Researcher: The target is the spore coat U domain-containing protein from Geminicoccus: MNWPWPIMLGVAVLLAGGGPARAGCGVQIAALSFGVIDTARTNQATGKVTIRCDEPQTVQVGLSAGGGGVERRLAGPGRDVIPYFVFAAPGGMLPWGDGAVIGPPVAATLDGSAAVDLPAYGVIPPVPGTQPGTYADSLLVTIIF

The starting antibody Fv, numbered sequentially along each chain, is: VH: EVQLVESGGGLVQPGGSLRLSCAASGFTFTDYNIHWVRQAPGKGLEWVGLIYPYDGETIYDPKFQDRATISADNSKNTAYLQMNSLRAEDTAVYYCARGKAGRVLYWGQGTLVTVSS VL: DIQMTQSPSSLSASVGDRVTITCRASRDISIFLNWYQQKPGKAPKVLIYYADSLEEGVPSRFSGSGSGTDYTLTISSLQPEDFATYYCLQAGSNVPTFGQGTKVEIK

Structure prediction before any mutation:
């Protein structure tokens, strides 16, 4: 079976909500999906974390490092990986993280009724020579009260 | 095509001010940071600061924070650098550049500011 | 503030030589490193971003490597048009900082 050139890669990042919302907060996730990427170019995608709390407060929202540890990586067939980054703003310079090994968390100010949308901007750098296949990672979303 | 065009350079007396413009085209202005970088004659590149036009957030090198102001007019796709209390060591070519996601890839041609009595 | 130590400050090499320039960050910058070429009287031109990603239109003789604190720009076979000054820029902190530059002279 002949694979077409690597533009046929299926890539997704699953954002999983952390269940520690004990202060009357809920989280909804729109996954960060790159679809089929062009390995010769930078690829971009958007996901979203939506937070709603029952009481006015400011929280910090962290994204975990995922399966890659120090650098975020999408895991593919065998041992194949693709690096990726997630930013909290379209022009952001530092990755969105939890303050540990990846960049800082993002503050959300809740008024006690309205939801706050926190967009996640994903970036895959050029990855020439990457084998075709499905590449994925999972990030834990954490609310820090 | 992405373009950044600096203007407003020229001769300024010590103690005076500079007001530089960075006119941007060919991209969505609010999706990127605009950086200001300068280079004194015969010297290396020196980062001054940035603005994120989406929300107006600015970051400065502490060296300039007390006398530099970076702003943007999103209706004109233009960023500005104002510096006060100029000294001879502020003589430099001033560049603007477009940044995103840890990348600073597109630069203007620069505008020369000369601080001399 | 992250201090970038770029070396060497200058070098002379012949056409066809392999040239290596290094930047060392005072702390981990997680591959947020850009490399630039600057010719006299011109604005800097990007060569490499994310430590090893080659910008479109840049010749394949240029390559980048490194992670953490240590980063390298390599020119595999120096050409006459590569006479220039090279800079690194770290963007792994709130205040990006440049290396001091490396002047590459042909001959």

Modeller: All structures and binding outcomes here are computed predictions, not measurements.

Researcher: How does heavy-chain Tyr52Ile affect predicted recognition of the target?

Modeller: Recognition is predicted to suffer. This CDR-H2 substitution trades an aromatic ring and its hydroxyl for a branched aliphatic group. Neither antibody is placed reliably on the target, so contacts cannot explain the drop. The starting sequence remains the working design.

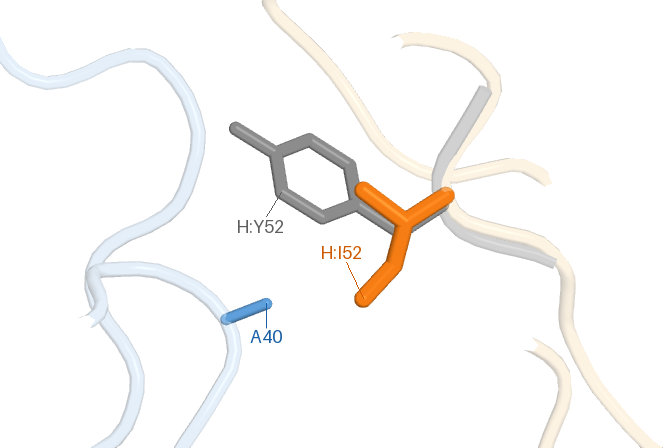
Heavy-chain Tyr52Ile with target Ala40, the old binder overlaid on the new pose; the old side chain is gray, the new one orange and target residues blue. In every panel, a dashed line is a polar contact in that particular model; the text counts only contacts that most of the models share.

Researcher: Should heavy-chain Asp31Asn be considered a gain-of-binding variant?

Modeller: No, it is expected to lose binding. It removes a negative charge from CDR-H1 while keeping nearly the same shape, but the pose remains too uncertain to interpret.

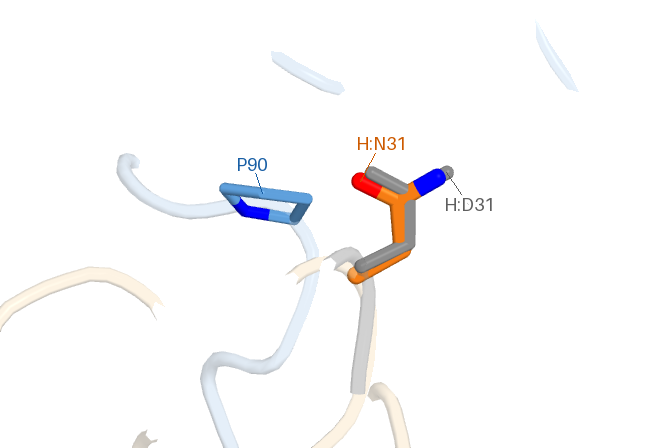
Heavy-chain Asp31Asn with target Pro90.

Researcher: Does light-chain Ser53Asn improve modelled binding?

Modeller: No, it makes it worse. A small CDR-L2 hydroxyl becomes a larger amide, with no dependable contacts before or after.

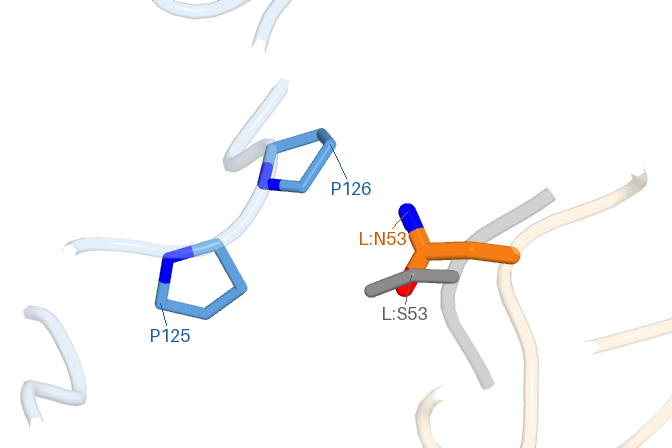
Light-chain Ser53Asn with target Pro125 and Pro126.

Researcher: I need a binder at least as good as the working design. Does light-chain Ser30Trp clear that bar?

Modeller: No, it is predicted to fall short. Tryptophan gives CDR-L1 a broad ring that could bury surface, yet the antibody still finds no definite site.

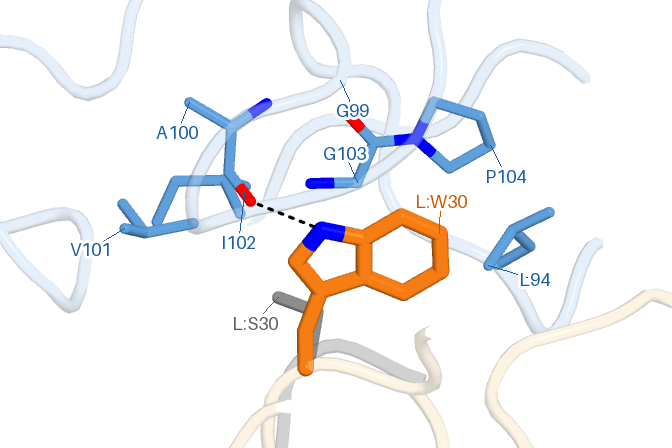
Light-chain Ser30Trp with target Leu94 and Gly99 through Pro104, the old binder overlaid on the new pose.

Researcher: Is heavy-chain Asp31Gly better, worse or the same?

Modeller: Worse, in the prediction. Glycine removes the side chain and allows more backbone flexibility. Both replacements for Asp31 lose its charge and fare worse, but with the pose unresolved I cannot name a partner for that charge.

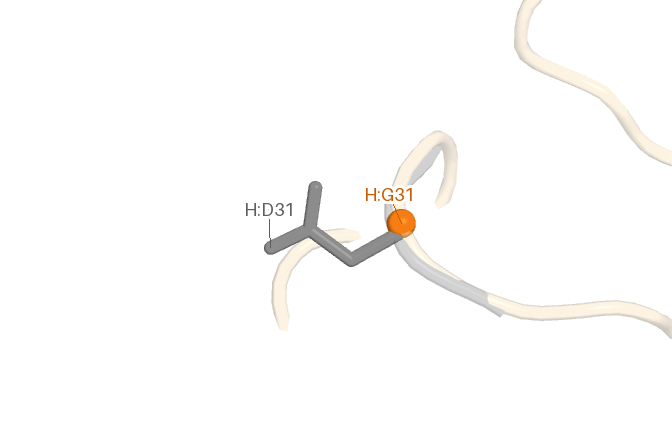
Heavy-chain Asp31Gly, the old binder overlaid on the new pose, with no target residue close enough to draw.

Researcher: What does light-chain Ser93Pro do to recognition?

Modeller: Predicted recognition suffers. Proline restricts the CDR-L3 backbone and removes a hydrogen-bond donor, though the uncertain placement leaves the cause open.

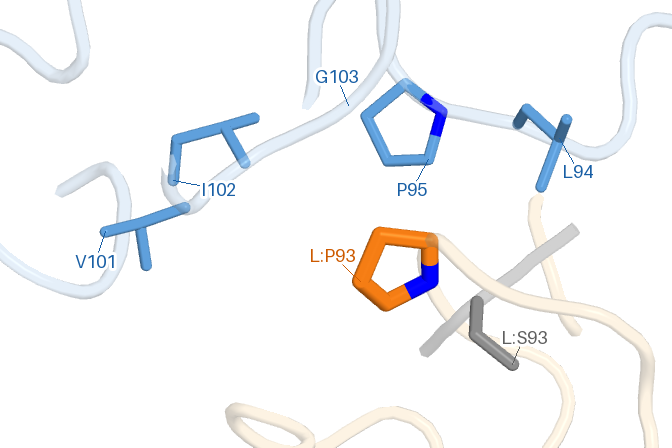
Light-chain Ser93Pro with target Leu94, Pro95, Val101, Ile102 and Gly103, the old binder overlaid on the new pose.

Researcher: Does combining heavy-chain Asn33Ser with light-chain Tyr49Asn and Ala91Lys gain binding?

Modeller: No, it loses computed binding. The variant shortens a CDR-H1 side chain, removes a framework ring and adds positive charge to CDR-L3. It has no trustworthy pose, and the effects cannot be separated.

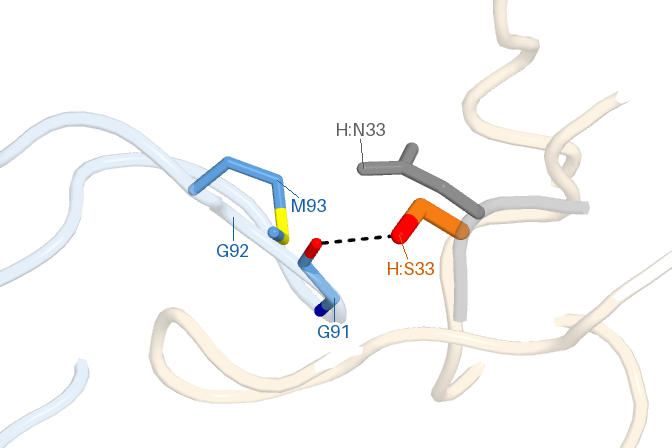
Heavy-chain Asn33Ser with target Gly91, Gly92 and Met93.

Researcher: Does light-chain Gly92Trp improve binding?

Modeller: No, binding is predicted to worsen. The largest side chain replaces a flexible CDR-L3 glycine, and where the antibody sits remains unclear.

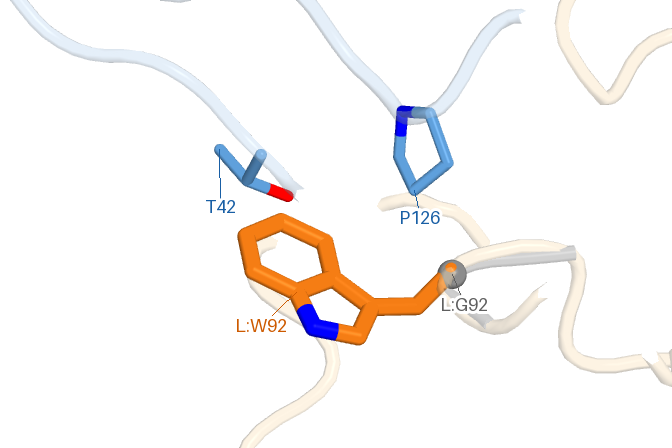
Light-chain Gly92Trp with target Thr42 and Pro126, the old binder overlaid on the new pose.

Researcher: Is light-chain Tyr50Glu at least as good as the working design?

Modeller: No, it falls short in the prediction. An aromatic face in CDR-L2 gives way to a carboxylate, again without reliable contacts to compare. The starting sequence stays.

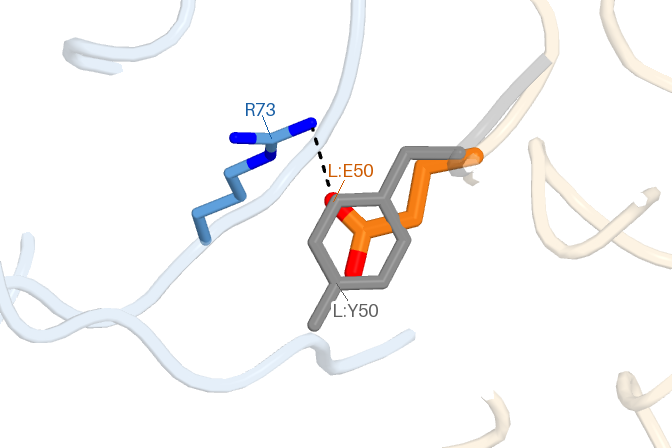
Light-chain Tyr50Glu with target Arg73.

Researcher: Is heavy-chain Ala101Phe better, worse or the same?

Modeller: Predicted to be far better. With alanine at this CDR-H3 position, the antibody has no settled placement. With phenylalanine it does: the ring lies against the target's strand residues Gln44, Phe87, Tyr121 and Val123, and against Pro90 in a neighbouring loop. Its backbone also hydrogen-bonds to that of target Gly92.

I infer that the ring anchors the antibody by covering a largely hydrophobic patch that a methyl group cannot fill. This becomes the working design.

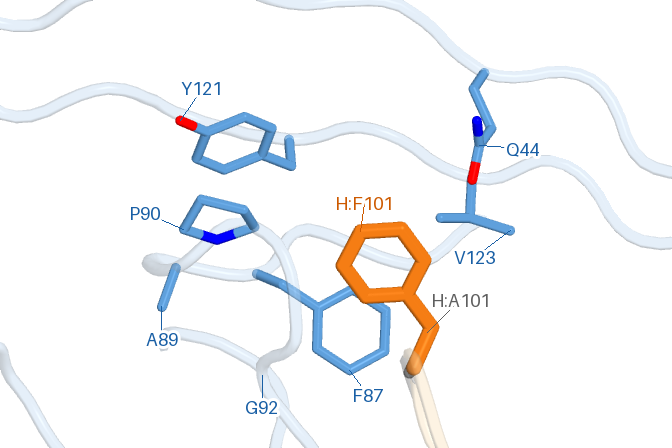
Heavy-chain Ala101Phe with target Gln44, Phe87, Ala89, Pro90, Gly92, Tyr121 and Val123.

Researcher: How does light-chain Asn94Pro affect recognition?

Modeller: Predicted recognition looks essentially the same. In CDR-L3, asparagine only grazes target Leu94, whereas proline's nonpolar ring rests against it. Light-chain Tyr49 also gains a hydrogen bond to target Thr42. These additions bring no clear benefit, so Asn94 stays.

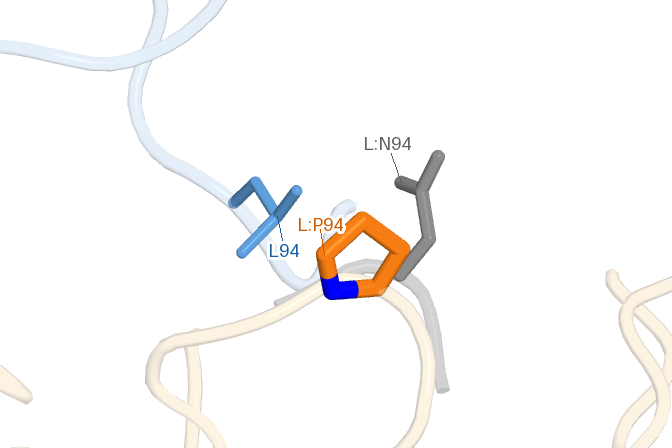
Light-chain Asn94Pro with target Leu94.

Researcher: Should light-chain Ser30Asn count as a gain-of-binding variant?

Modeller: No, it is predicted to be neutral. Serine skims target Phe85, while asparagine brushes Val70 and Glu71 in a target loop. The hydrogen bond from light-chain Tyr49 to target Thr42 appears here too. Exchanging one glancing contact for another probably matters little, and the working design is unchanged.

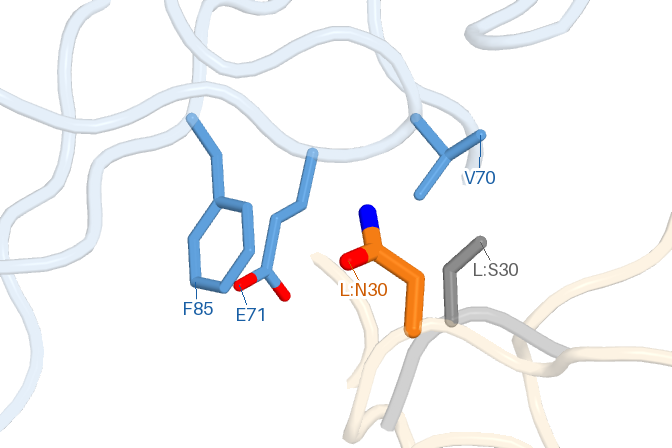
Light-chain Ser30Asn with target Val70, Glu71 and Phe85.

Researcher: Does light-chain Tyr49Leu improve binding?

Modeller: No, it makes predicted binding far worse. This framework tyrosine, just before CDR-L2, leans on target Pro126. With leucine, the whole placement becomes uncertain. Aromatic faces pair well with proline rings, so hydrophobicity alone may not replace tyrosine's flat shape and reach. Tyr49 stays.

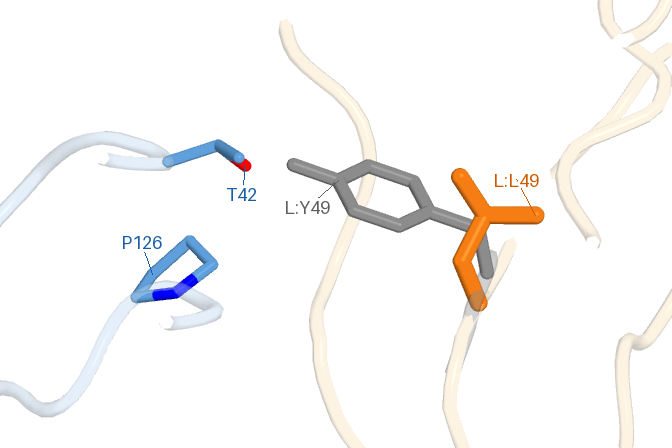
Light-chain Tyr49Leu with target Thr42 and Pro126.

Researcher: Does heavy-chain Tyr52Glu with light-chain Tyr50Trp and Val95Pro meet the working design's standard?

Modeller: Yes, it roughly matches it in the prediction. Heavy-chain Tyr52 sits against target Gly91 and hydrogen-bonds to the Met93 backbone, whereas glutamate makes only faint contact with Gly91 through Met93. Light-chain Tyr50 covers target Phe85, Val123 and Pro125; tryptophan gives up Phe85 and adds Thr42 and Pro126. Light-chain position 95, in CDR-L3, has no lasting contact either way.

Elsewhere, heavy-chain Lys100 gains a hydrogen bond to the target's Pro90 backbone, light-chain Asn94 settles against target Leu94, and heavy-chain Phe101 loses target Gln44. Gains and losses may cancel, and none of these substitutions is carried forward.

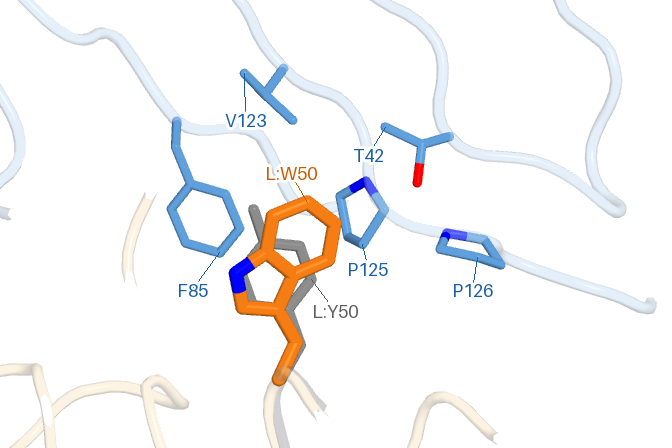
Light-chain Tyr50Trp with target Thr42, Phe85, Val123, Pro125 and Pro126.

Researcher: Is light-chain Tyr49Glu better, worse or the same?

Modeller: Far worse, as modelled. Tyrosine's contact with target Pro126 dwindles to glutamate grazing Pro126 and Thr42. The heavy-chain contacts shift too: Asn33 moves from target Met93 to Gly91, and Lys100 gains target Pro90 while Tyr54 loses it. Since both a nonpolar and a charged replacement fare badly, tyrosine's ring, perhaps with its hydroxyl, seems important to this pose. It is retained.

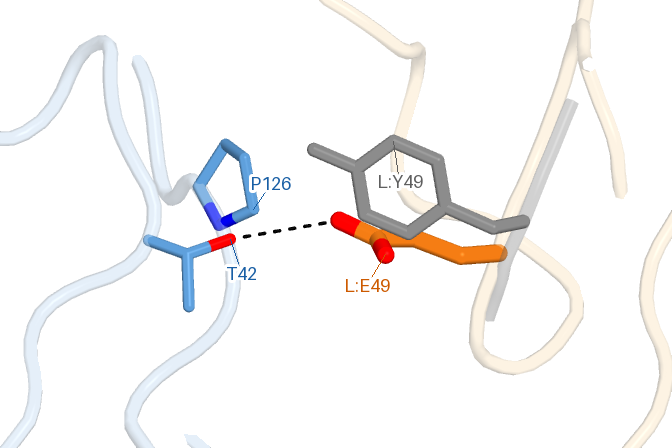
Light-chain Tyr49Glu with target Thr42 and Pro126.

Researcher: What happens to recognition with heavy-chain Leu50Ile and Tyr52Glu plus light-chain Ser30Asn?

Modeller: Predicted recognition improves. In CDR-H2, Ile50 meets target Met93, where leucine has no persistent contact. Glu52 keeps tyrosine's Gly91 contact, adds Ala89 and Met93, and hydrogen-bonds to the backbone of Gly91 and Gly92 as well as Met93. A carboxylate plausibly suits this glycine-rich target loop because it can accept bonds from exposed backbone NH groups. Light-chain Asn30 rests on target Glu71, replacing serine's faint touch on Phe85.

Heavy-chain Ile59 also gains target Met93 and Leu94, and heavy-chain Lys100 bonds to the target's Pro90 backbone. Heavy-chain Asn33 loses target Met93, and heavy-chain Phe101 loses its backbone bond to target Gly92.

No single substitution earns the credit. Ser30Asn alone is neutral, and Glu52 hardly engages the loop in the earlier combination, so its fit seems to depend on context. All three enter the working design.

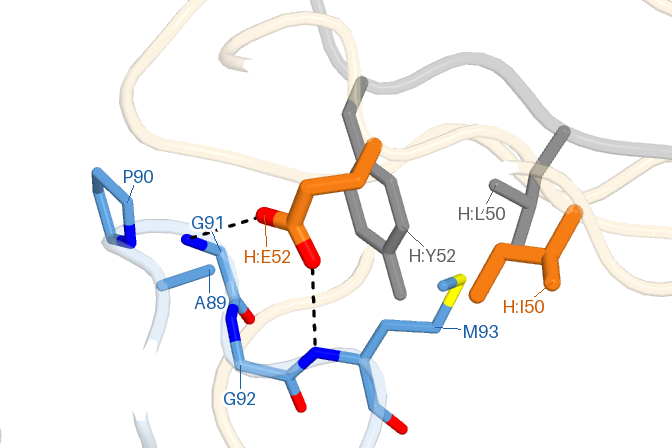
Heavy-chain Tyr52Glu and Leu50Ile with target Ala89, Pro90, Gly91, Gly92 and Met93.

Researcher: Should heavy-chain Pro53Leu be considered a gain-of-binding variant?

Modeller: Yes, it is predicted to gain binding. Neither residue holds a contact with the target, and the new contacts arise far away, between light-chain Asp28 and target Val70 and Glu71. Removing proline may let CDR-H2 relax, but the contacts do not establish a cause. Leu53 is carried forward.

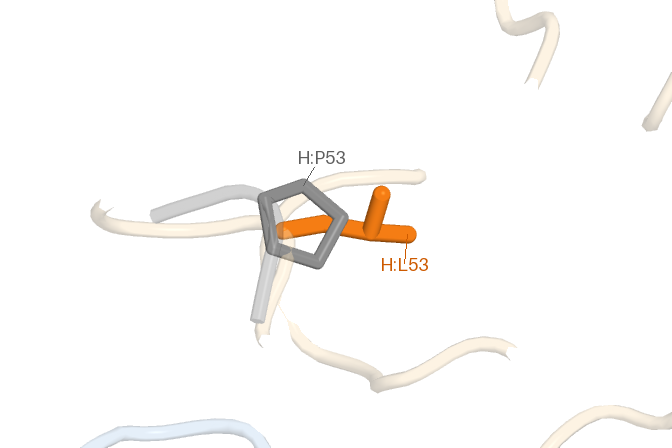
Heavy-chain Pro53Leu, with no target residue close enough to draw.

Researcher: Which design is best overall?

Modeller: That last variant, which is predicted to bind far better than the start and has a confidently modelled interface. It carries heavy-chain Leu50Ile, Tyr52Glu, Pro53Leu and Ala101Phe, and light-chain Ser30Asn: VH: EVQLVESGGGLVQPGGSLRLSCAASGFTFTDYNIHWVRQAPGKGLEWVGIIELYDGETIYDPKFQDRATISADNSKNTAYLQMNSLRAEDTAVYYCARGKFGRVLYWGQGTLVTVSS VL: DIQMTQSPSSLSASVGDRVTITCRASRDINIFLNWYQQKPGKAPKVLIYYADSLEEGVPSRFSGSGSGTDYTLTISSLQPEDFATYYCLQAGSNVPTFGQGTKVEIK

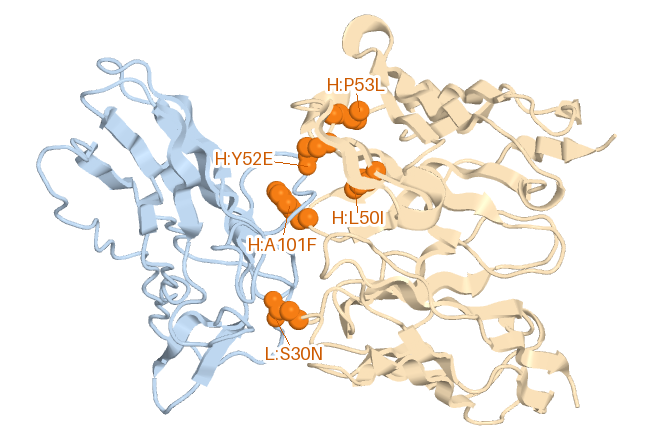
The whole final complex, with the target pale blue, the binder pale orange and side chains that differ from the start as orange spheres.

Researcher: What does this target want from a binder?

Modeller: The predictions favor, above all, a large hydrophobic ring at heavy-chain 101, where phenylalanine covers target Gln44, Phe87, Pro90, Tyr121 and Val123.

Beside that anchor, they favor hydrogen-bond partners for the target's backbone from Pro90 to Met93, supplied by heavy-chain Glu52, Asn33 and Lys100 and the backbones of Asp31 and Phe101. Nonpolar surfaces surround these bonds: heavy-chain Tyr54 on target Pro90, Ile50 and Ile59 on Met93, and Ile59 on Leu94. Leucine is preferred to proline at heavy-chain 53, apparently indirectly.

On the light chain, they favor hydrophobic and aromatic groups, with Ile31, Phe32 and Tyr50 around target Phe85, and Tyr50 reaching Pro125. Tyr49 is worth keeping, although the final model shows no target contact for it and light-chain Ser53 lies against Pro126. Light-chain Asp28 sits near the like charge of target Glu71, so it should not be read as an ideal pairing.

The predictions argue against leucine or glutamate at light-chain 49, against shrinking the heavy-chain 101 anchor back to alanine, and against counting on bulk or an extra peripheral contact alone to improve binding.